# Nanobody variants against an Asp23/Gls24 family protein

The target was an Asp23/Gls24 family envelope stress response protein from Pseudonocardiaceae.

Target sequence: MEPAEHVEPAERVEAALLAHPSVARLHGGFASYLPGRRVDGVRLTDRTAVSVVLRAGRPIPEVVEELRAAVREVAGPAPVDITVADLEDL

Starting nanobody, numbered sequentially along the chain: QVQLVETGGGLVQPGGSLRLSCTASRYTFSLYAMNWVRQAPGKGLEWLSGIYVIGKNTYYVDSVKGRFTISRDNAKNTLYLQMNSLQPDDTAVYFCARRDAGYGSEIRYYWGQGTQVTVSS

Predicted starting complex, target first:
């Protein structure tokens, strides 16, 4: 029963982003603060803001749209702002 | 201890089709995005396709777009890969994989044992 899998909304968004192999990590330009932890690179207001570091290789606009769809699937229809903070070389 | 078991591999001629299955257990399958990954002989891992929790959103690498279809049945805890128009370059061990966040935003990976797909005349 503990820990509950992806209980908090920010944790569900984090999981959706990190499930994509083109995501190297989340970027810590901003964060969500939860009981007992911090989720870097996710901010949930009337918009969902995310910041990621991507791996090079695939076209960035295609990856970004895949990530946008993934976030909407777990966080609902709110507008999703995606920042690609950096690109890691292959 | 997450358990993933791939089945459905085999020998097939070029142009043929196979359907791979992955049965998941010991976790709540419907809460996690799932992926298919392959490893050709002497090569690194290639992340082919992914599917998110509801099964609506998917992605594919260009080399398999239009030929492979990922799907899931959350009621059966099963992930699928329909592979059509198979080519010799598709020869590989295929793995069902879960890639997700661990504590502290670390990425965790879970893999099955793999199933061999061989495309040859």
């Amino acid at each position: 029963m503990e820990p509950a899998e992806h209980v908090e909304p920010a944790e569900r968004v984090e999981a959706a982003l990190l499930a994509h192999p083109s995501v190297a990590r989340l970027h810590g330009g901003f964060a969500s603060y939860l009981p007992g932890r911090r989720v870097d690179g996710v901010r949930l207001t009337d918009r969902t803001a995310v910041s990621v570091v991507l791996r090079a290789g695939r076209p960035i606009p295609e990856v970004v749209e895949e990530l946008r769809a993934a976030v909407r699937e777990v966080a609902g229809p709110a507008p999703v702002d995606i920042t690609v903070a950096d690109l890691e070389d292959l | 201890q997450v358990q993933l078991v791939e089945t459905g591999g085999g020998l097939v001629q070029p142009g043929g089709s196979l359907r791979l299955s992955c049965t998941a257990s010991r976790y709540t399958f419907s809460l996690y995005a799932m992926n298919w990954v392959r490893q050709a002989p002497g090569k690194g891992l290639e992340w082919l396709s992914g599917i998110y929790v509801i099964g609506k959103n998917t992605y594919y690498v260009d080399s398999v777009k239009g030929r492979f279809t990922i799907s899931r049945d959350n009621a059966k805890n099963t992930l699928y890969l329909q592979m059509n128009s198979l080519q010799p370059d598709d020869t590989a061990v295929y793995f069902c994989a879960r890639r997700d966040a661990g504590y502290g935003s670390e990425i965790r990976y879970y893999w099955g044992q793999g199933t061999q797909v061989t495309v040859s005349s």

All structures and effects on binding came from a structure prediction model's assessment of the interface, and none was measured.

## Variant 1: Asn57Ile

Asn57, in the nanobody's CDR2, lay against the target's helical residues Ala69 and Glu73 and hydrogen-bonded to Glu73 through both side chain and backbone. Changing it to isoleucine had a strongly negative predicted effect relative to the starting design, which remained the current lead. No reliable binding arrangement emerged, possibly because isoleucine was too bulky so close to the helix.

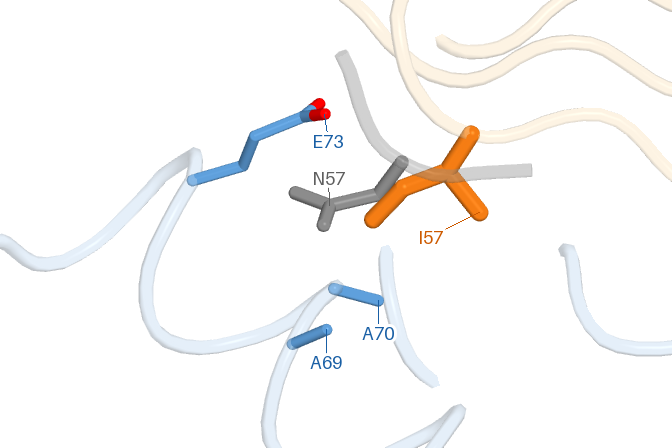
Asn57Ile, with the old side chain in gray, the new one in orange, and target residues Ala69, Ala70 and Glu73 in blue. Each close-up shows one of several predicted models, with close polar atoms joined by dashes; some don't hold up in repeat predictions, and the text doesn't count them.

## Variant 2: Arg99Glu and Gly102Thr

Both mutations fell in CDR3. Arg99 hydrogen-bonded to the target backbone at Leu18, His20 and Val23 and rested on Ala19 and Pro21, while Gly102 grazed target Arg37. By the model, the variant was far less likely to bind than the current lead, and its placement was uncertain. Glutamate cannot donate hydrogen bonds to backbone carbonyls as arginine does, a plausible cause, although the threonine may have contributed.

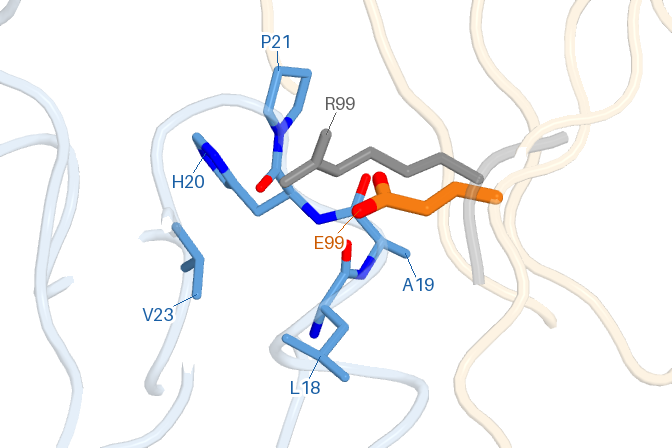
Arg99Glu overlaid on the earlier pose, with target Leu18 to Pro21 and Val23.

## Variant 3: Tyr59Phe and Ser105Trp

Tyr59 in CDR2 packed against target His20, Pro21 and Glu66, and Ser105 in CDR3 hydrogen-bonded to target Glu14 and Arg37. The predicted effect of mutating both was sharply negative, leaving no dependable pose. Either the missing tyrosine hydroxyl or a large indole in a small polar site could have been responsible.

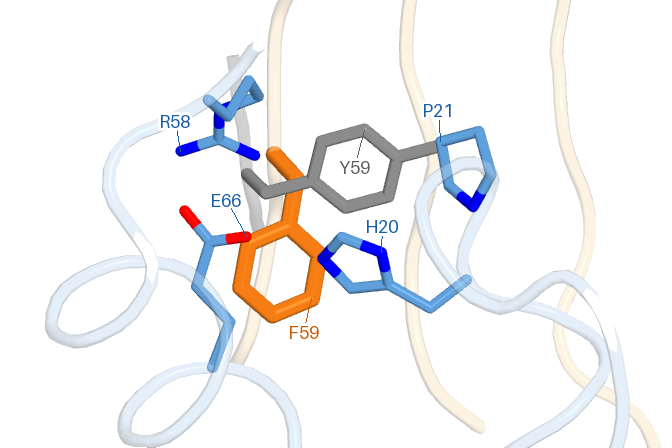
Tyr59Phe beside target His20, Pro21, Arg58 and Glu66.

## Variant 4: Asn57Lys

Lysine replaced the CDR2 asparagine that touched target Ala69 and Glu73, putting a positive charge near an acidic residue. The model rated this nanobody much less likely to bind and could not settle it on the target. Any attraction to Glu73 was perhaps outweighed by the difficulty of fitting a long side chain.

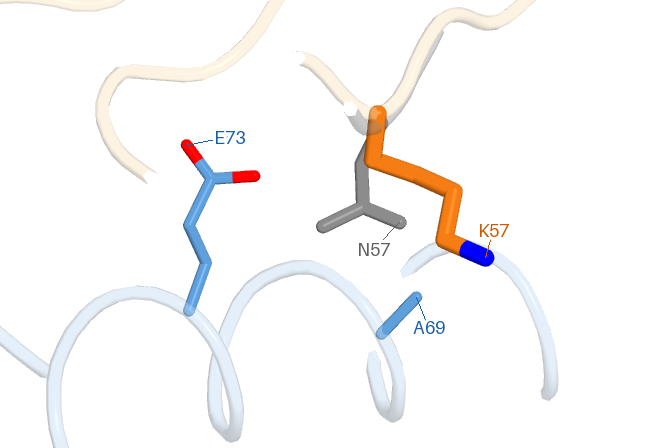
Asn57Lys overlaid on the earlier pose, with target Ala69 and Glu73.

## Variant 5: Ile54Arg

Ile54 in CDR2 leaned on target Glu73 and hydrogen-bonded to it through its own backbone. With arginine here, the predicted effect was positive, and the variant became the current lead. Arg54 kept both interactions and added a hydrogen bond to the backbone of Glu73. A long, positively charged donor probably suited this acidic spot better than a hydrocarbon side chain.

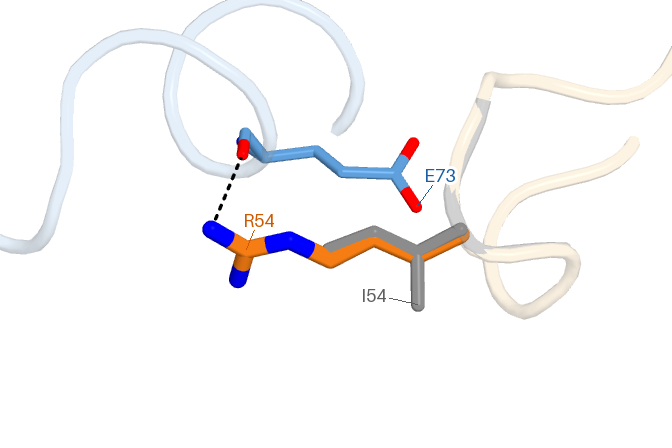
Ile54Arg next to target Glu73.

## Variant 6: Tyr52Val and Arg98Tyr

Tyr52 in CDR2 covered target Ala16 and Ala70 and hydrogen-bonded to the Ala16 backbone. Arg98 in CDR3 formed a salt bridge with target Glu2. Swapping them for valine and tyrosine made binding far less likely, by the model, than for the Arg54 lead. No trustworthy complex resulted. Valine lacks the ring's reach and tyrosine lacks arginine's charge, so either loss might have mattered.

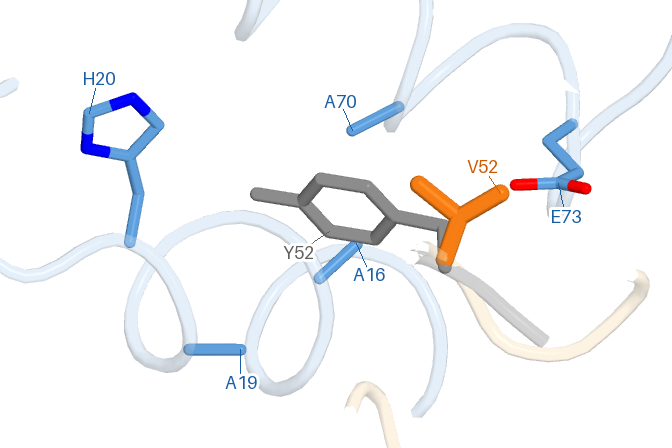
Tyr52Val overlaid on the earlier pose, with target residues including Ala16 and Ala70.

## Variant 7: Asn35Leu and Tyr59Arg

Asn35 in CDR1 made only glancing contact with target Ala19 and Pro21, whereas Tyr59 sat against target Pro21 and Glu66. Together the mutations had a large negative predicted effect, and the new contacts were unresolved. Aromatic rings pack well on proline, so losing Tyr59 may have hurt, but its share could not be separated from that of Asn35Leu.

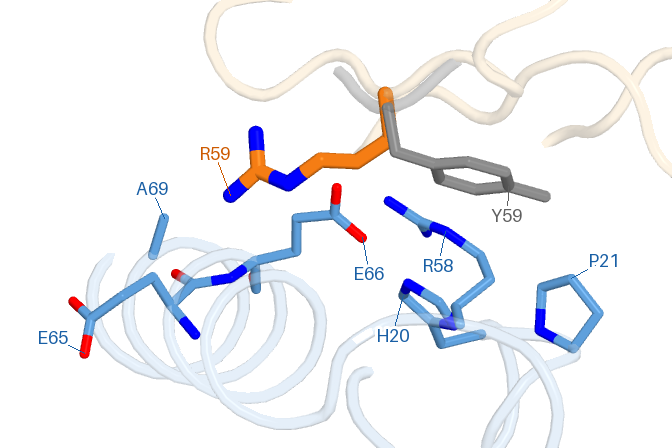
Tyr59Arg overlaid on the earlier pose, near target His20, Pro21, Arg58 and Glu66.

## Variant 8: Tyr52Phe and Asn57Met

These CDR2 mutations removed the hydroxyl with which Tyr52 reached target Ala16 and replaced Asn57, which in the current lead hydrogen-bonded to target Glu73 and the Ala69 backbone. The variant came out much less likely to bind, with no convincing pose in the model. The lost hydroxyl and the length of methionine were both reasonable suspects.

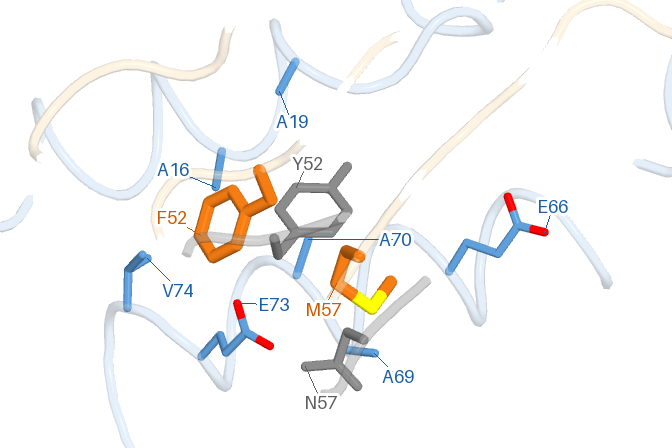
Tyr52Phe and Asn57Met near target Ala16, Ala69, Ala70 and Glu73.

## Variant 9: Tyr52Phe and Arg54Ser

Phenylalanine again replaced the tyrosine on target Ala16 and Ala70, while serine replaced the arginine on target Glu73. The predicted effect was heavily negative, and the nanobody's position was poorly defined. Tyr52Phe had now appeared in two unfavorable pairs, suggesting that the hydroxyl mattered, though neither pair isolated it.

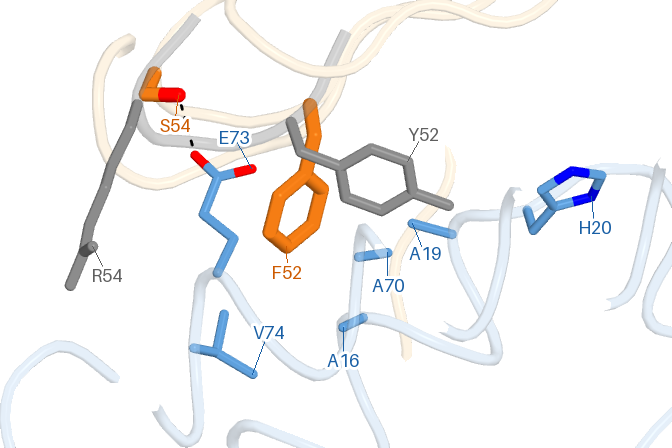
Tyr52Phe and Arg54Ser near target Ala16, Ala70, Glu73 and Val74.

## Variant 10: Arg99Phe

In the current lead, Arg99 hydrogen-bonded to the target backbone at Leu18 and Val23 and lay along Ala19, His20 and Pro21, close to the like charge of target Arg55. Phenylalanine alone left the nanobody far less likely to bind, by the model. No firm pose remained. The backbone hydrogen bonds were apparently worth more than any relief from charge repulsion.

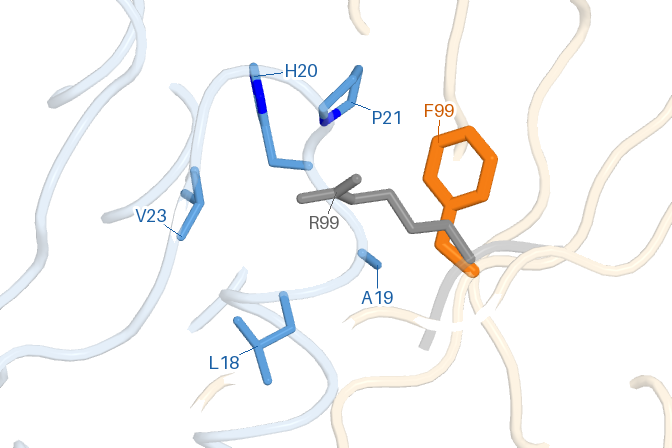
Arg99Phe overlaid on the earlier pose, with target Leu18 to Pro21 and Val23.

## Variant 11: Asn57Val

Valine took the place of Asn57, which rested on target Ala69 and hydrogen-bonded to its backbone and to target Glu73. The mutation had a positive predicted effect and joined Arg54 in the current lead.

Val57 packed against target Ala69, Ala70 and Glu73, and nanobody Ala101 gained contact with target Ala15. A compact nonpolar group seemed to match this alanine-rich helix face well enough to offset the lost hydrogen bonds. Isoleucine, only one carbon larger, had fared very differently. That suggested a tight size limit, although it had been tried before Arg54 was present.

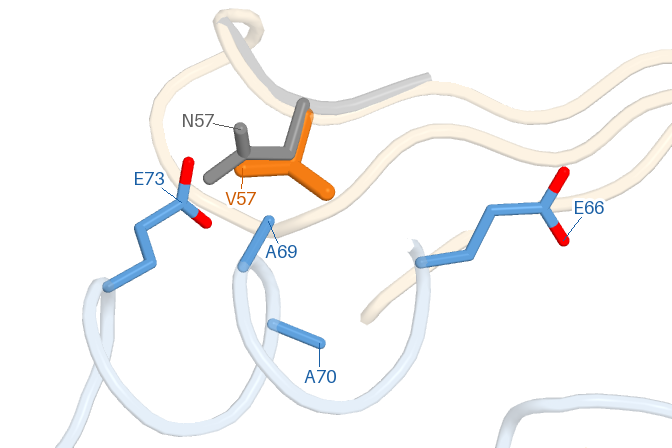
Asn57Val with target Glu66, Ala69, Ala70 and Glu73.

## Variant 12: Ala33Glu

Ala33 in CDR1 just brushed target Ala19. With glutamate there, the model found binding much less likely than for the current lead and gave no reliable complex. The larger, charged side chain probably had little room and no partner among the nearby target alanines.

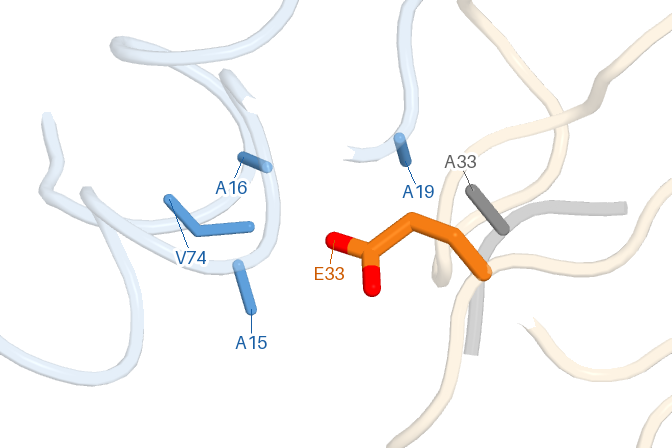
Ala33Glu with target Ala15, Ala16, Ala19 and Val74.

## Variant 13: Ala101Tyr

Ala101 in CDR3 nestled against Glu14, Ala15 and Leu18 on a target helix. Enlarging it to tyrosine produced a strongly negative predicted effect. The new contacts could not be assigned, but a ring plausibly prevented the close approach that a methyl group allowed.

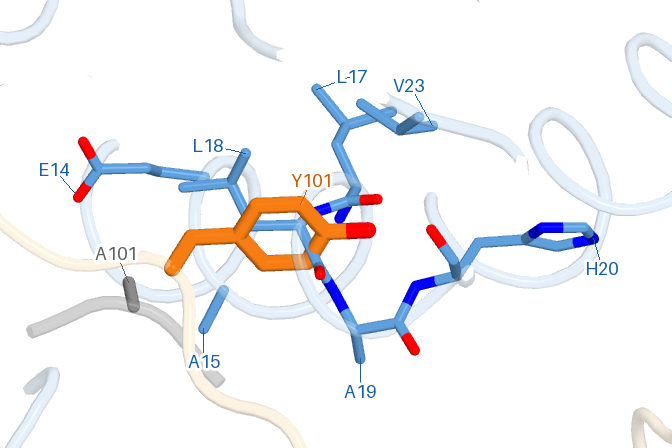
Ala101Tyr overlaid on the earlier pose, near target Glu14, Ala15 and Leu18.

## Variant 14: Ala33Ser and Arg98Thr

Serine replaced Ala33, which lightly touched target Ala19, and threonine replaced Arg98, the salt-bridge partner of target Glu2. By the model, this pair was far less likely to bind and lacked a clear docking position. Losing the charge pair may have been costly, as may adding a polar group beside alanine.

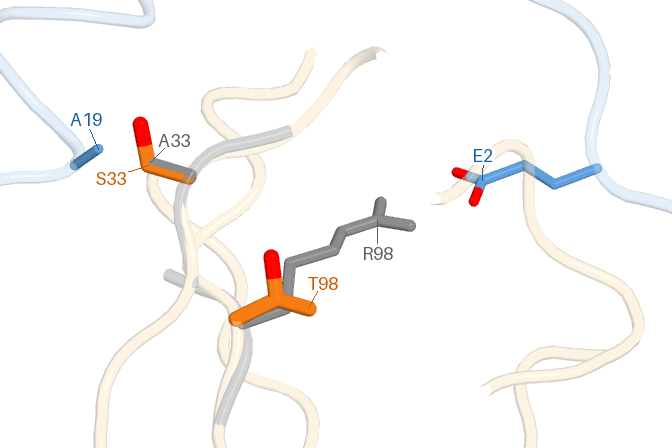
Ala33Ser and Arg98Thr overlaid on the earlier pose, with target Glu2 and Ala19.

## Variant 15: Tyr52Leu

Tyr52, which spanned target Ala16 and Ala70, was changed to leucine on its own. The predicted effect was large and negative, with no credible pose. Hydrophobicity alone appeared insufficient. In line with the valine and phenylalanine variants, the site seemed to favor a ring carrying a hydroxyl that could reach the Ala16 backbone.

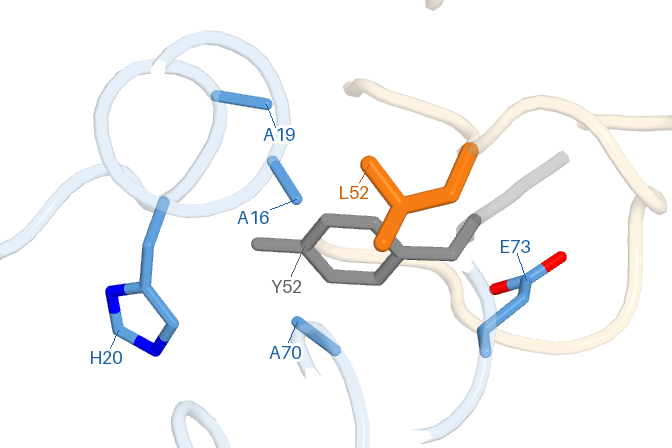
Tyr52Leu near target Ala16, Ala19, His20 and Ala70.

## Variant 16: Val57Trp

Tryptophan was substituted for the valine lying on target Ala69, Ala70 and Glu73. Binding became much less likely in the model, which could not place the nanobody with confidence. Crowding was the likely reason, since every variant with a replacement larger than valine here had fared poorly.

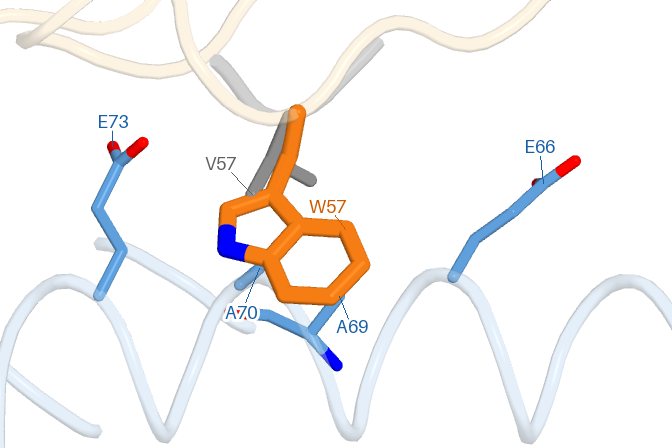
Val57Trp overlaid on the earlier pose, with target Glu66, Ala69, Ala70 and Glu73.

## Variant 17: Arg108Gly

Arg108 in CDR3 formed salt bridges with Glu2 and Glu5 near the target's N-terminus. For glycine, the predicted effect was severely negative, and the binding mode became uncertain. The mutation removed a charge complementary to this acidic segment and may also have loosened CDR3.

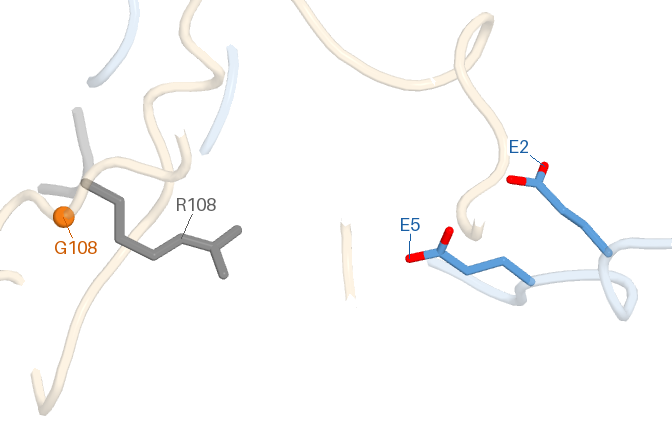
Arg108Gly with target Glu2 and Glu5.

## Variant 18: Arg26Gly and Arg99Thr

Arg26 in CDR1 shared a backbone-to-backbone hydrogen bond with target Glu2, and Arg99 engaged the target backbone at Leu18, His20 and Val23. The model judged the double mutant far less likely to bind and offered no dependable arrangement. Threonine was probably too short to reproduce the Arg99 network, consistent with the other losses at that position, though an effect of Gly26 could not be excluded.

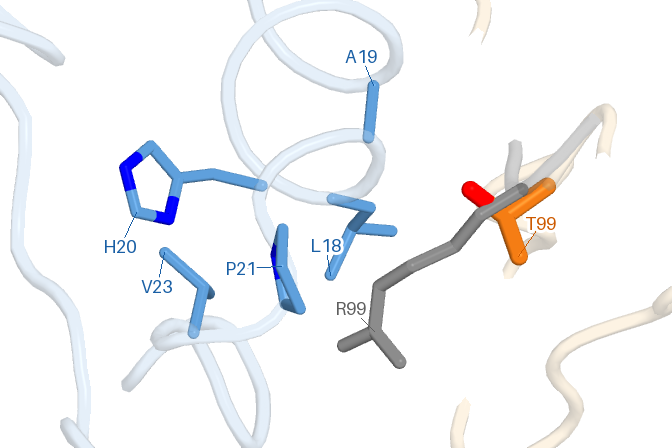
Arg99Thr overlaid on the earlier pose, with target Leu18 to Pro21 and Val23.

## Variant 19: Val53Pro and Arg54Lys

In CDR2 of the current lead, Val53 and Arg54 each hydrogen-bonded through their backbone to target Glu73, and Arg54 also packed against it. With proline and lysine, the nanobody was more likely to bind, by the model, and both mutations were kept.

Pro53, lacking an amide hydrogen, lost its bond and only skimmed Glu73. Lys54 retained the arginine's contacts and also bonded to the Glu73 backbone. Val57 gained a backbone hydrogen bond to Glu73, and packing on target His20 passed from Arg99 to Tyr59. Proline may have stiffened the loop in a useful shape, or lysine may have fitted better, but neither was tested alone.

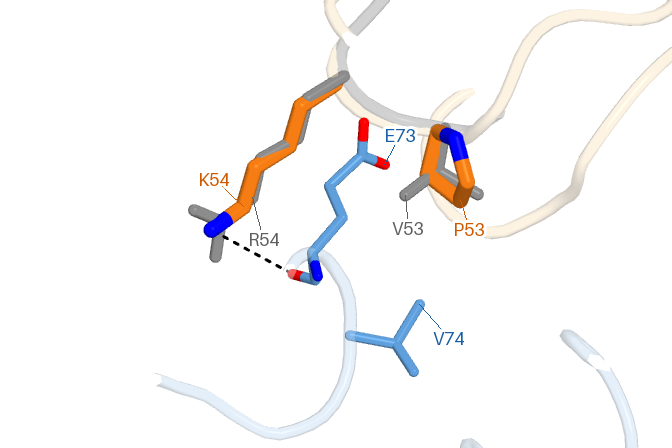
Val53Pro and Arg54Lys with target Glu73 and Val74.

## The design with Val53Pro, Ile54Lys and Asn57Val

Variant 19 was the best overall. By the model, it was far more likely to bind than the starting nanobody, and its interface was predicted with confidence.

Final sequence: QVQLVETGGGLVQPGGSLRLSCTASRYTFSLYAMNWVRQAPGKGLEWLSGIYPKGKVTYYVDSVKGRFTISRDNAKNTLYLQMNSLQPDDTAVYFCARRDAGYGSEIRYYWGQGTQVTVSS

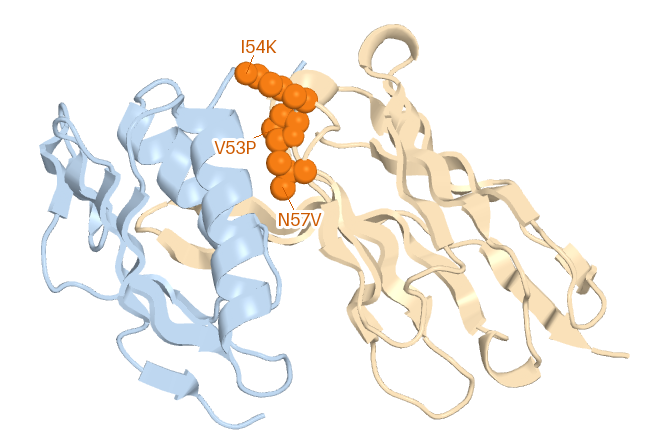
The whole final complex, with the target in pale blue, the nanobody in pale orange, and the side chains that differ from the start as orange spheres.

## What the predictions favored

The predictions favored a binder that hydrogen-bonded to the target's backbone. Nanobody Arg99 did so at target Leu18, His20 and Val23, and Tyr52 did so at target Ala16 while covering Ala70. Every variant that replaced either was much less likely to bind in the model.

Around target Glu73, the preferred CDR2 had a long basic side chain at 54, best as lysine alongside Pro53, and a compact valine at 57. Small residues also suited nanobody positions 33 and 101, facing the target helix from Glu14 to Ala19. The acidic N-terminal segment appeared to favor positive charge from Arg108 and Arg98, although only the Arg98 salt bridge featured in the final interface. Support for keeping Arg98, Tyr59 on target Pro21 and Ser105 on target Glu14 was less direct, since each was changed only in pairs.

The changes to avoid, by these predictions, were side chains larger than valine at 57, a bulky ring at 101, an acid at 33, and the loss of Tyr52, Arg99 or Arg108.